The starting design was an 82-residue helical minibinder that sat with its first two helices, and the loop between them, against a CBM-cenC domain-containing protein from Penicillium. All structures and effects described here came from computation, and none was measured experimentally.

Target sequence: MALSACNAVVNPSFESGVLFPWRASAVNVATVSNAASAYSGEYYLELQTAIDNGGNTISQSLENLKRGTKYDFSAEIQVPYAGAEYCFISVYMGRNATKGHIATKEVTDFGKWVSVTGSYTPRRSEDRLNILAACDFPDNSVTGRVYIDDVLFAPSGSCGSN

Starting design: MKFTVEEFMKLVEKYDFNPKDVQRGWRIFRKFSEEDKQKVKKEFEKALAGENPAKKLEKILNEVEKYNLTPDEVVKLMAKYE

Computed backbone of the complex, before any changes:
Amino acid sequence: MALSACNAVVNPSFESGVLFPWRASAVNVATVSNAASAYSGEYYLELQTAIDNGGNTISQSLENLKRGTKYDFSAEIQVPYAGAEYCFISVYMGRNATKGHIATKEVTDFGKWVSVTGSYTPRRSEDRLNILAACDFPDNSVTGRVYIDDVLFAPSGSCGSN
Amino acid sequence: MKFTVEEFMKLVEKYDFNPKDVQRGWRIFRKFSEEDKQKVKKEFEKALAGENPAKKLEKILNEVEKYNLTPDEVVKLMAKYE
Repeated sequence: MALSACNAVVNPSFESGVLFPWRASAVNVATVSNAASAYSGEYYLELQTAIDNGGNTISQSLENLKRGTKYDFSAEIQVPYAGAEYCFISVYMGRNATKGHIATKEVTDFGKWVSVTGSYTPRRSEDRLNILAACDFPDNSVTGRVYIDDVLFAPSGSCGSN
Repeated sequence: MKFTVEEFMKLVEKYDFNPKDVQRGWRIFRKFSEEDKQKVKKEFEKALAGENPAKKLEKILNEVEKYNLTPDEVVKLMAKYE
């Protein structure tokens, strides 16, 4: 499903088969994959979390944002494997996860795609969208995997539904 | 009533916290009983009032994690920052 005309996010469903223009917070933690079933289309993003129950982030610099206009955010998220007590998903704009907060989700429903939704009114015409994922394991040397697909960030009411 | 992560984010959203400390905060807070969450929430705004709420939060989180504080101990710790 392509959300290109109203969607500020480029490569939102990863159907290009490559990560660009998304960037990860660490080397080798983000992979565009078709090894499992995507939410839509063929490809999705696999993001690895960090040791010590830490997180990693996938992010994209957005342009031509309408300052003062409310945008709706949505993404499909799956934690494919059990093992963590939960995974924490935080979506935010800029460097500040609270003032830039868009959406947050505690995922305990493993092996299923779940929607993460929120809204945000941009303060700048260019800014950085971030999706942070972290999972809480009893063994702090273990890392988690989070799948991401169908990322939307668009002015409220401007996109047709997917 | 269950205190969700979404309600936690509404509680903290007016502050200038980095994403790591928000994650740490939720990790600690989610384990408290719903009654204990209300005690901590009530003290939270008082503790973070004034200057440098991000630094206060970081110091509180460090102490809670270092000593594995109980909810009542967290309330007492927060009172020191008021």

On binder helix 1, V5 rested against target F88, T104 and E106, M9 against target H101 and T104, and V12 against target T98. Binder residues Y15 to F17 ran alongside the target loop from N96 to K99. Helix 2 presented P19, Q23, W26, R27 and R30 to a surface that included the target's aromatic Y86, F88 and Y92 and acidic E85, E106 and D136. Each round applied substitutions to the best design so far, called the parent sequence.

Round 1 introduced V12->T, E13->N and D16->N, and predicted binding was weaker. In the parent sequence, V12 touched target T98, E13 only grazed the target, and D16 hydrogen-bonded to target N96 beside K99. The variant could not be placed reliably, so a penalty for removing negative charge near that lysine is only an inference.

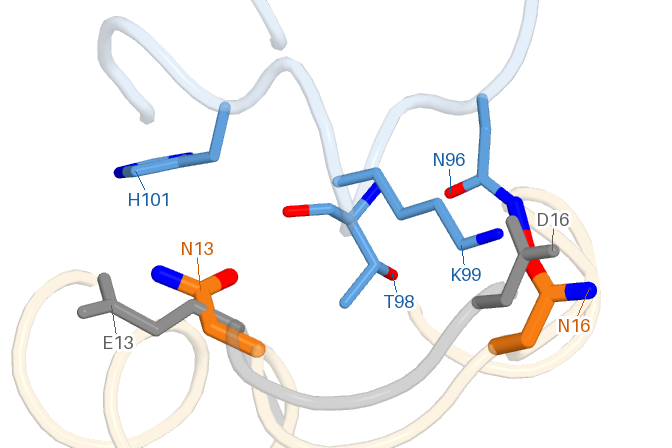
D16->N and E13->N near target N96, T98, K99 and H101, with old side chains in gray, new ones in orange and target residues in blue. In every panel, a dashed line is a polar contact in that particular model; a bond that most other predictions lack is treated as absent in the text.

In round 2, E13->D with K55->S came out behind in the prediction. Binder E13 had only brushed target T98, K99 and H101, and K55, on helix 4, had no lasting contact. No dependable model of the complex emerged, and the old contacts did not explain the loss.

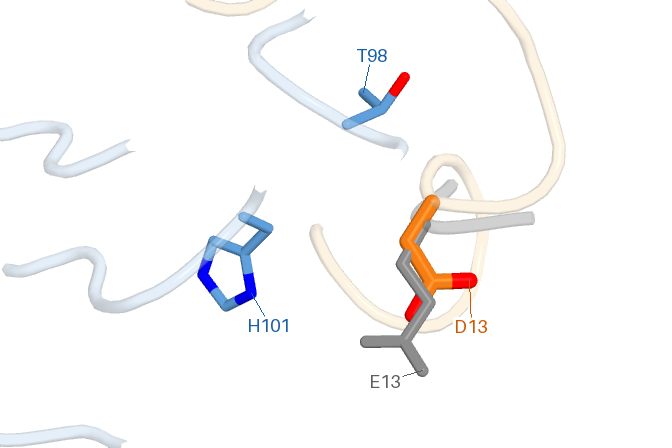
E13->D beside target T98 and H101.

Round 3 combined V5->K, D16->I and F17->K, which weakened predicted binding. Binder V5 had lain against target F88, while F17 had leaned on target T98 and used its backbone to hydrogen-bond with A97 and T98. Lysine may have suited these nonpolar contacts poorly, although the new arrangement was uncertain.

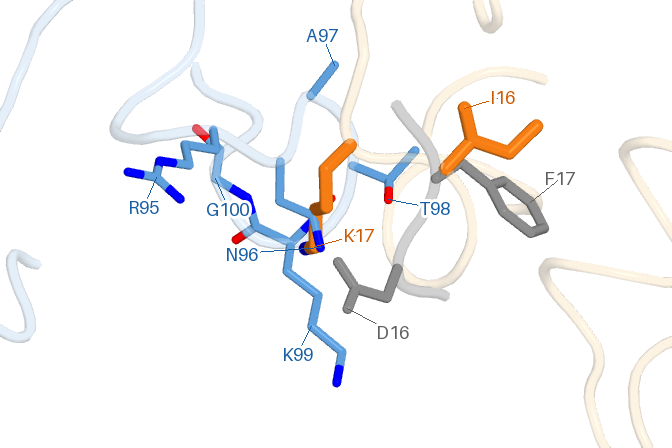
F17->K and D16->I along target R95 to G100, with the variant laid onto the parent's pose.

V5->Y and W26->R, in round 4, also gave weaker predicted binding. Both original residues had contacted target F88 and E106, with W26 also touching target Y86 and hydrogen-bonding to E106. The variant had no well-defined placement. Tyrosine may have crowded the valine's site, or arginine may have failed to replace the broad indole surface.

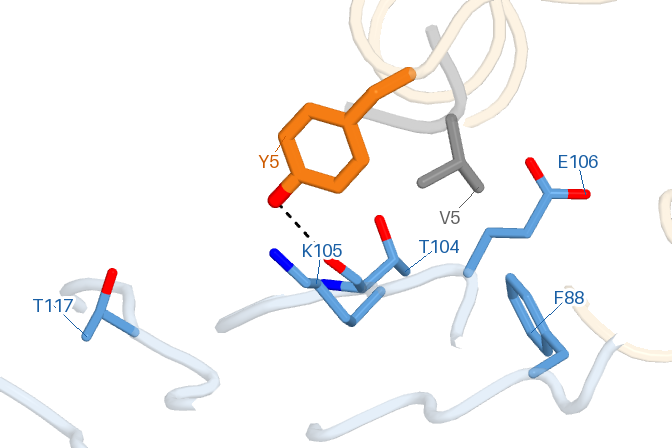
V5->Y among target F88, T104, K105 and E106.

Round 5 paired V12->T with K14->R and fell behind the parent sequence in the prediction. Binder V12 had met target T98, whereas K14 scarcely reached target K99. Threonine replaces a valine methyl with a hydroxyl, which might have disturbed a small nonpolar contact, but this substitution was not tested alone and the new contacts were unresolved.

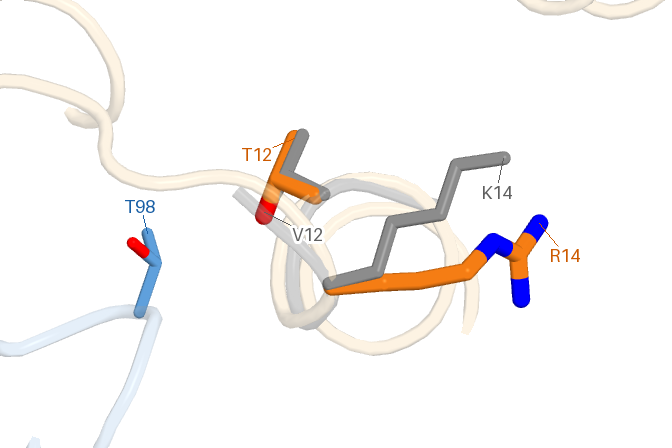
V12->T and K14->R with target T98.

Round 6 made E13->S, D16->E and E82->A, and binding was predicted to be weaker. Of the three original residues, only D16 had engaged the target steadily, at N96 and K99. Glutamate keeps that charge on a longer side chain, but without a trustworthy structure the loss could not be traced to any one substitution.

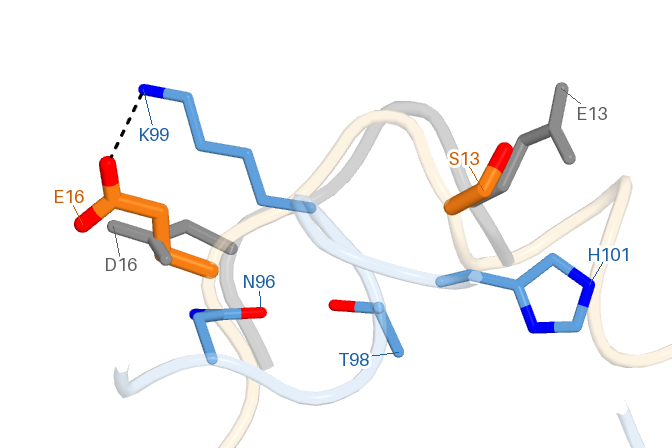
D16->E and E13->S near target N96, T98, K99 and H101.

With D16->E, R27->K and R30->K, round 7 came out behind in the prediction. Binder R27 had hydrogen-bonded to the backbone of target N53 and touched D136, and binder R30 had formed salt bridges with target E85 and E106. Every charge was conserved, yet the variant's position was uncertain, suggesting that side-chain length or hydrogen-bonding geometry also mattered.

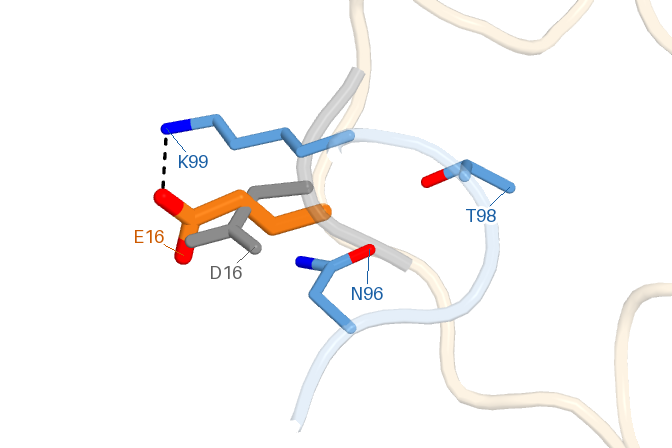
D16->E beside target N96, T98 and K99.

Round 8 tested D16->I, F17->I and R30->E, and predicted binding declined. The loop lost the side chains that had met target N96, T98 and K99, and an acid replaced the arginine paired with target E85 and E106. Repulsion was a plausible contributor, though no reliable complex was available to show it.

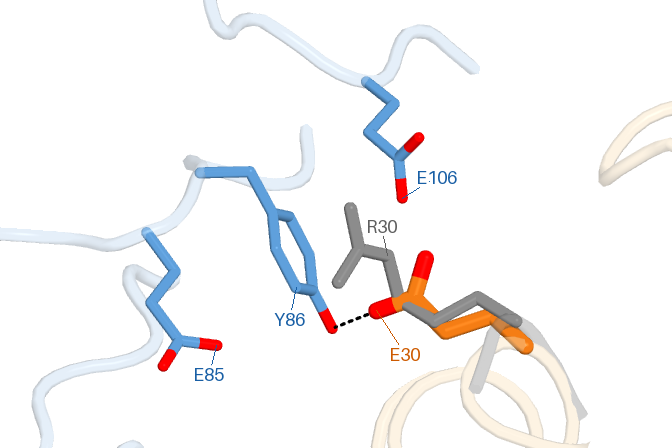
R30->E with target E85, Y86 and E106.

In round 9, K14->L, R27->H and R30->S left the design behind its parent in the prediction. Binder K14 had been peripheral, but the arginines had reached target N53, D136, E85 and E106. Shorter, largely neutral side chains probably served this acidic region less well, although their contacts could not be established.

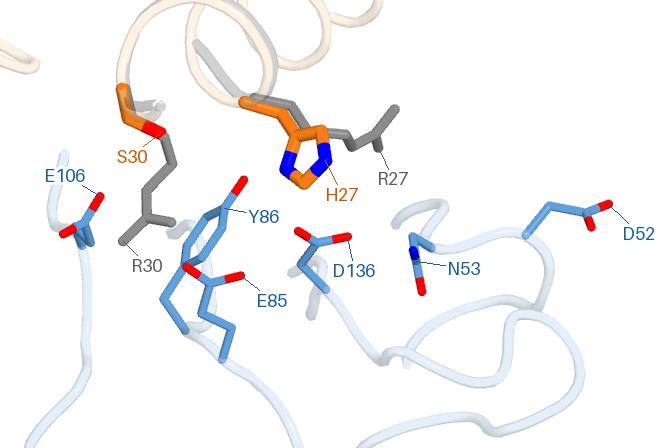
R27->H and R30->S near target N53, E85, Y86, E106 and D136, with the variant laid onto the parent's pose.

Q23->L and R30->M followed in round 10, with weaker predicted binding. Binder Q23 had lain against target F88 and A134 while hydrogen-bonding to the N53 backbone. Leucine cannot make that bond, nor can methionine make the salt bridges of binder R30, which may be why no convincing binding mode was found.

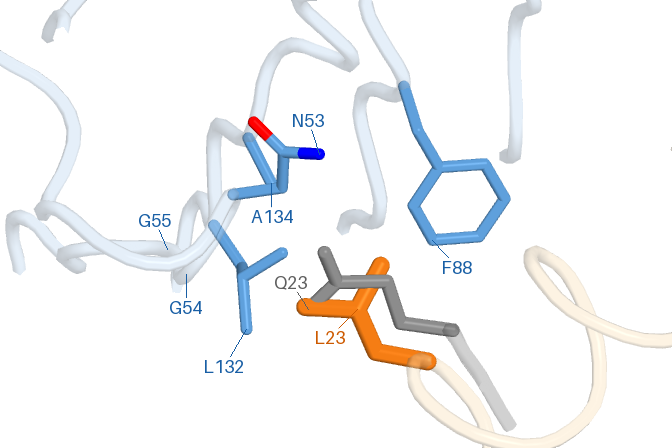
Q23->L among target N53, F88, L132 and A134.

Round 11 brought F17->L and R30->L, and the variant came out behind in the prediction. It gave up the ring that had touched target T98 and the charge that had faced target E85 and E106, and its placement was unclear. Every replacement of binder R30 had fared poorly, though always alongside other substitutions.

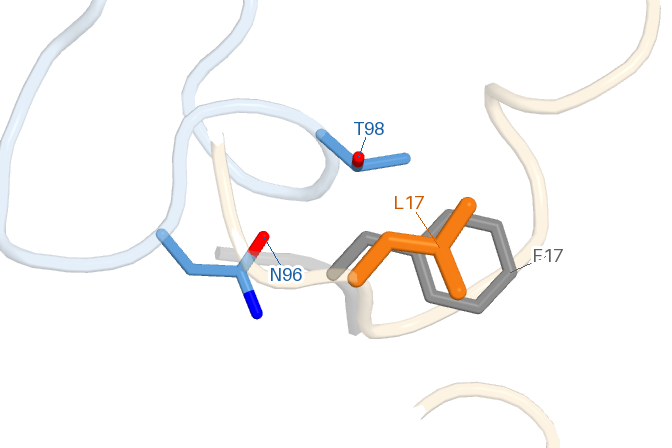
F17->L beside target N96 and T98.

Round 12 combined D16->E with P19->G, and predicted binding was much stronger. Binder E16 stayed against target N96 and K99, exchanging the hydrogen bond to N96 for a salt bridge with K99. Binder P19 had pressed against target Y92 and A97, whereas G19 only skimmed these and L132. Further along helix 2, Q23, R27 and R30 gained close contact with target L132, N53 and E106, respectively.

Removing the proline ring may have let the helix settle more favorably. D16->E had also appeared in two losing variants, so it did not ensure a gain, and neither substitution could be credited alone. Both were carried forward in the new parent sequence.

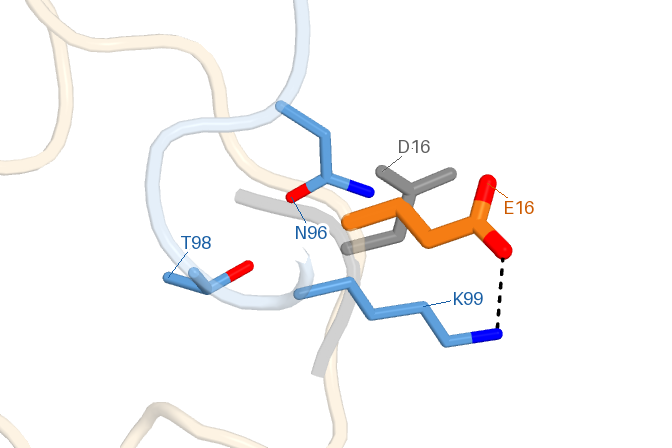
D16->E with target N96, T98 and K99.

In round 13, E13->H and G19->I weakened predicted binding relative to that parent. Binder H13 remained marginal, while I19 made contact with target F88, A97 and L132. Other contacts appeared too, including a salt bridge from binder R27 to target D136. However, binder F17 lost its backbone hydrogen bond with target A97, and binder Q23 lost both its bond to target N53 and its contact with L132. Bulk at position 19 may have shifted neighboring residues, consistent with glycine having featured in a better design than either proline or isoleucine.

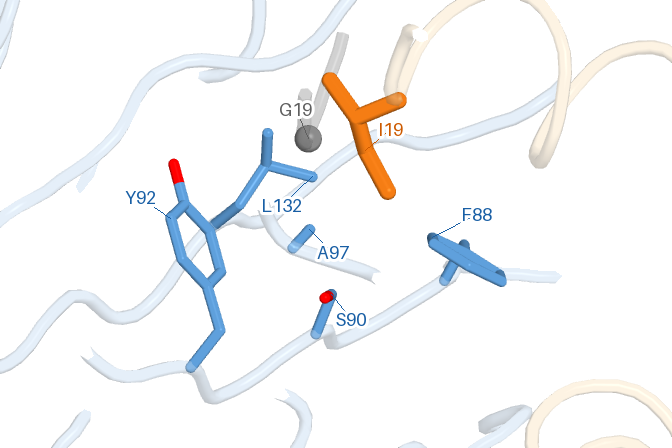
G19->I among target F88, S90, Y92, A97 and L132.

Round 14 made M9->V and the reversion E16->D, and came out far behind in the prediction. Binder M9 had reached target H101 and T104, and E16 had paired with target K99. Both replacements were shorter and may have fallen short of those partners, but the complex could not be modelled with confidence. Glycine at binder position 19 was not enough to offset the pair.

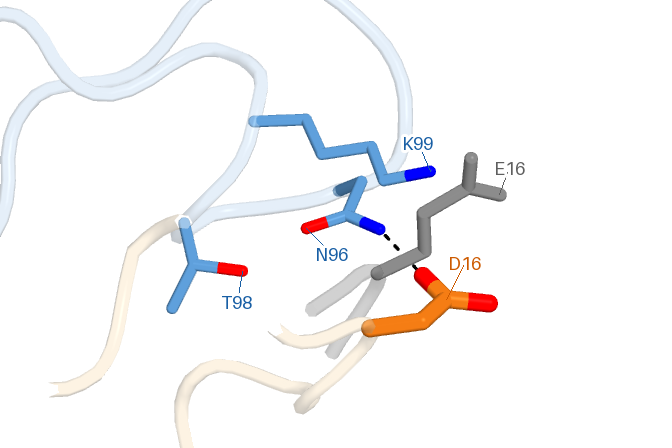
E16->D beside target N96, T98 and K99.

T4->D, F29->L and K55->E, in round 15, gave much weaker predicted binding. None of these binder positions held a steady target contact before or after. Nevertheless, binder V5 lost target F88, Y15 lost its backbone hydrogen bond to target T98, and E16 lost target N96. New interactions of binder E13 with target H101 and binder R27 with target D136 did not compensate. The effect was presumably indirect, perhaps through the binder's internal packing or its more negative charge.

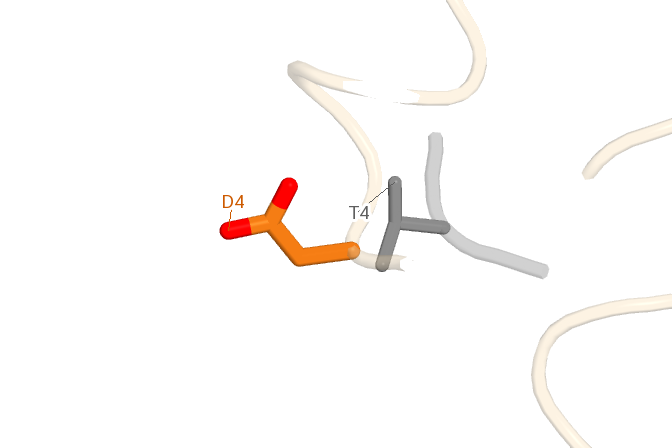
T4->D, with no target residue close enough to be drawn.

Round 16 paired M9->L with W26->R and fell far behind in the prediction. Binder M9 had contacted target H101 and T104, and W26 had rested on target F88 while hydrogen-bonding to E106. The new contacts could not be determined. Both variants carrying W26->R had lost, suggesting that a positive charge near target E106 was no substitute for the aromatic ring, although neither isolated that change.

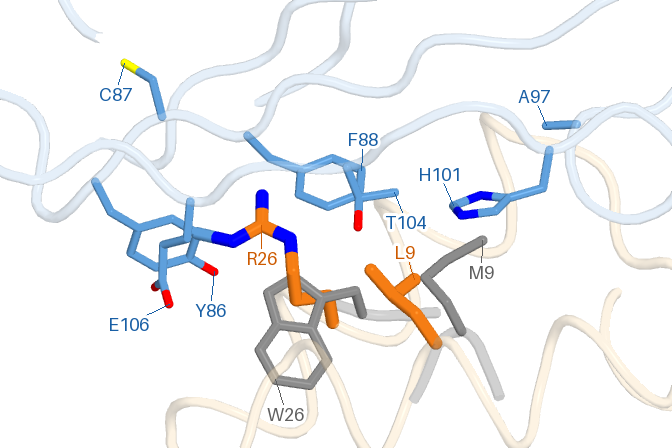
W26->R and M9->L near target Y86, F88, H101, T104 and E106.

Round 17 introduced E13->S, K20->F and K39->R, and came out ahead in the prediction. Binder K20 had hardly reached target L132, whereas F20 lay against target G55, T57 and L132. Binder S13, like the glutamate before it, only grazed target T98 and K99, and position 39 had no steady contact in either form. The ring's coverage of an uncharged patch was the likeliest explanation, though it was not tested separately. All three substitutions were kept.

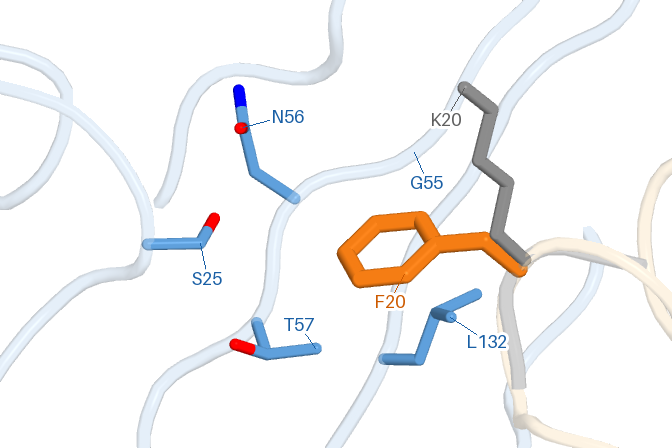
K20->F with target S25, G55, N56, T57 and L132.

The round 17 design was the best overall, with much stronger predicted binding than the start and a confidently modelled interface. It carried E13->S, D16->E, P19->G, K20->F and K39->R.

Final design: MKFTVEEFMKLVSKYEFNGFDVQRGWRIFRKFSEEDKQRVKKEFEKALAGENPAKKLEKILNEVEKYNLTPDEVVKLMAKYE

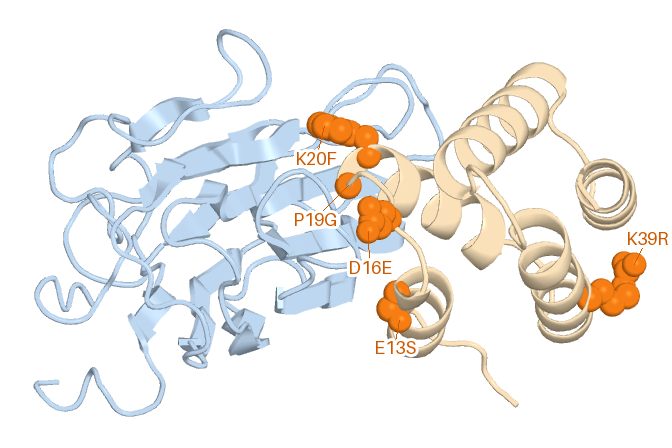
The whole final complex, with the target in pale blue, the binder in pale orange and side chains that differ from the start as orange spheres.

The predictions favored a binder that gripped the target's N96 to K99 loop while covering the neighboring strands. On helix 1, this meant nonpolar side chains: V5 against target F88 and E106, the long M9 against target H101 and T104, and V12 against target T98. The backbones of binder Y15 and F17 supplied hydrogen bonds to target T98, and F17 also to A97. Binder E16 lay against target N96 and K99, although its salt bridge did not persist in the final model.

On helix 2, the favored combination was glycine at 19, an aromatic ring at 20 over target G55, T57 and L132, and side chains at 23 and 26 that could both cover target F88 and donate a hydrogen bond, as glutamine and tryptophan did. Basic residues met the acidic region, with binder R27 at target N53 and D136, R30 bridging target E85 and E106, and K31 pairing with target D136.

The predictions disfavored variants with bulk at binder position 19, shorter side chains at 9, arginine at 26 or replacements for the arginines at 27 and 30, and even changes away from the interface could be costly. Because every round altered several residues, these preferences applied most firmly to the combinations tested.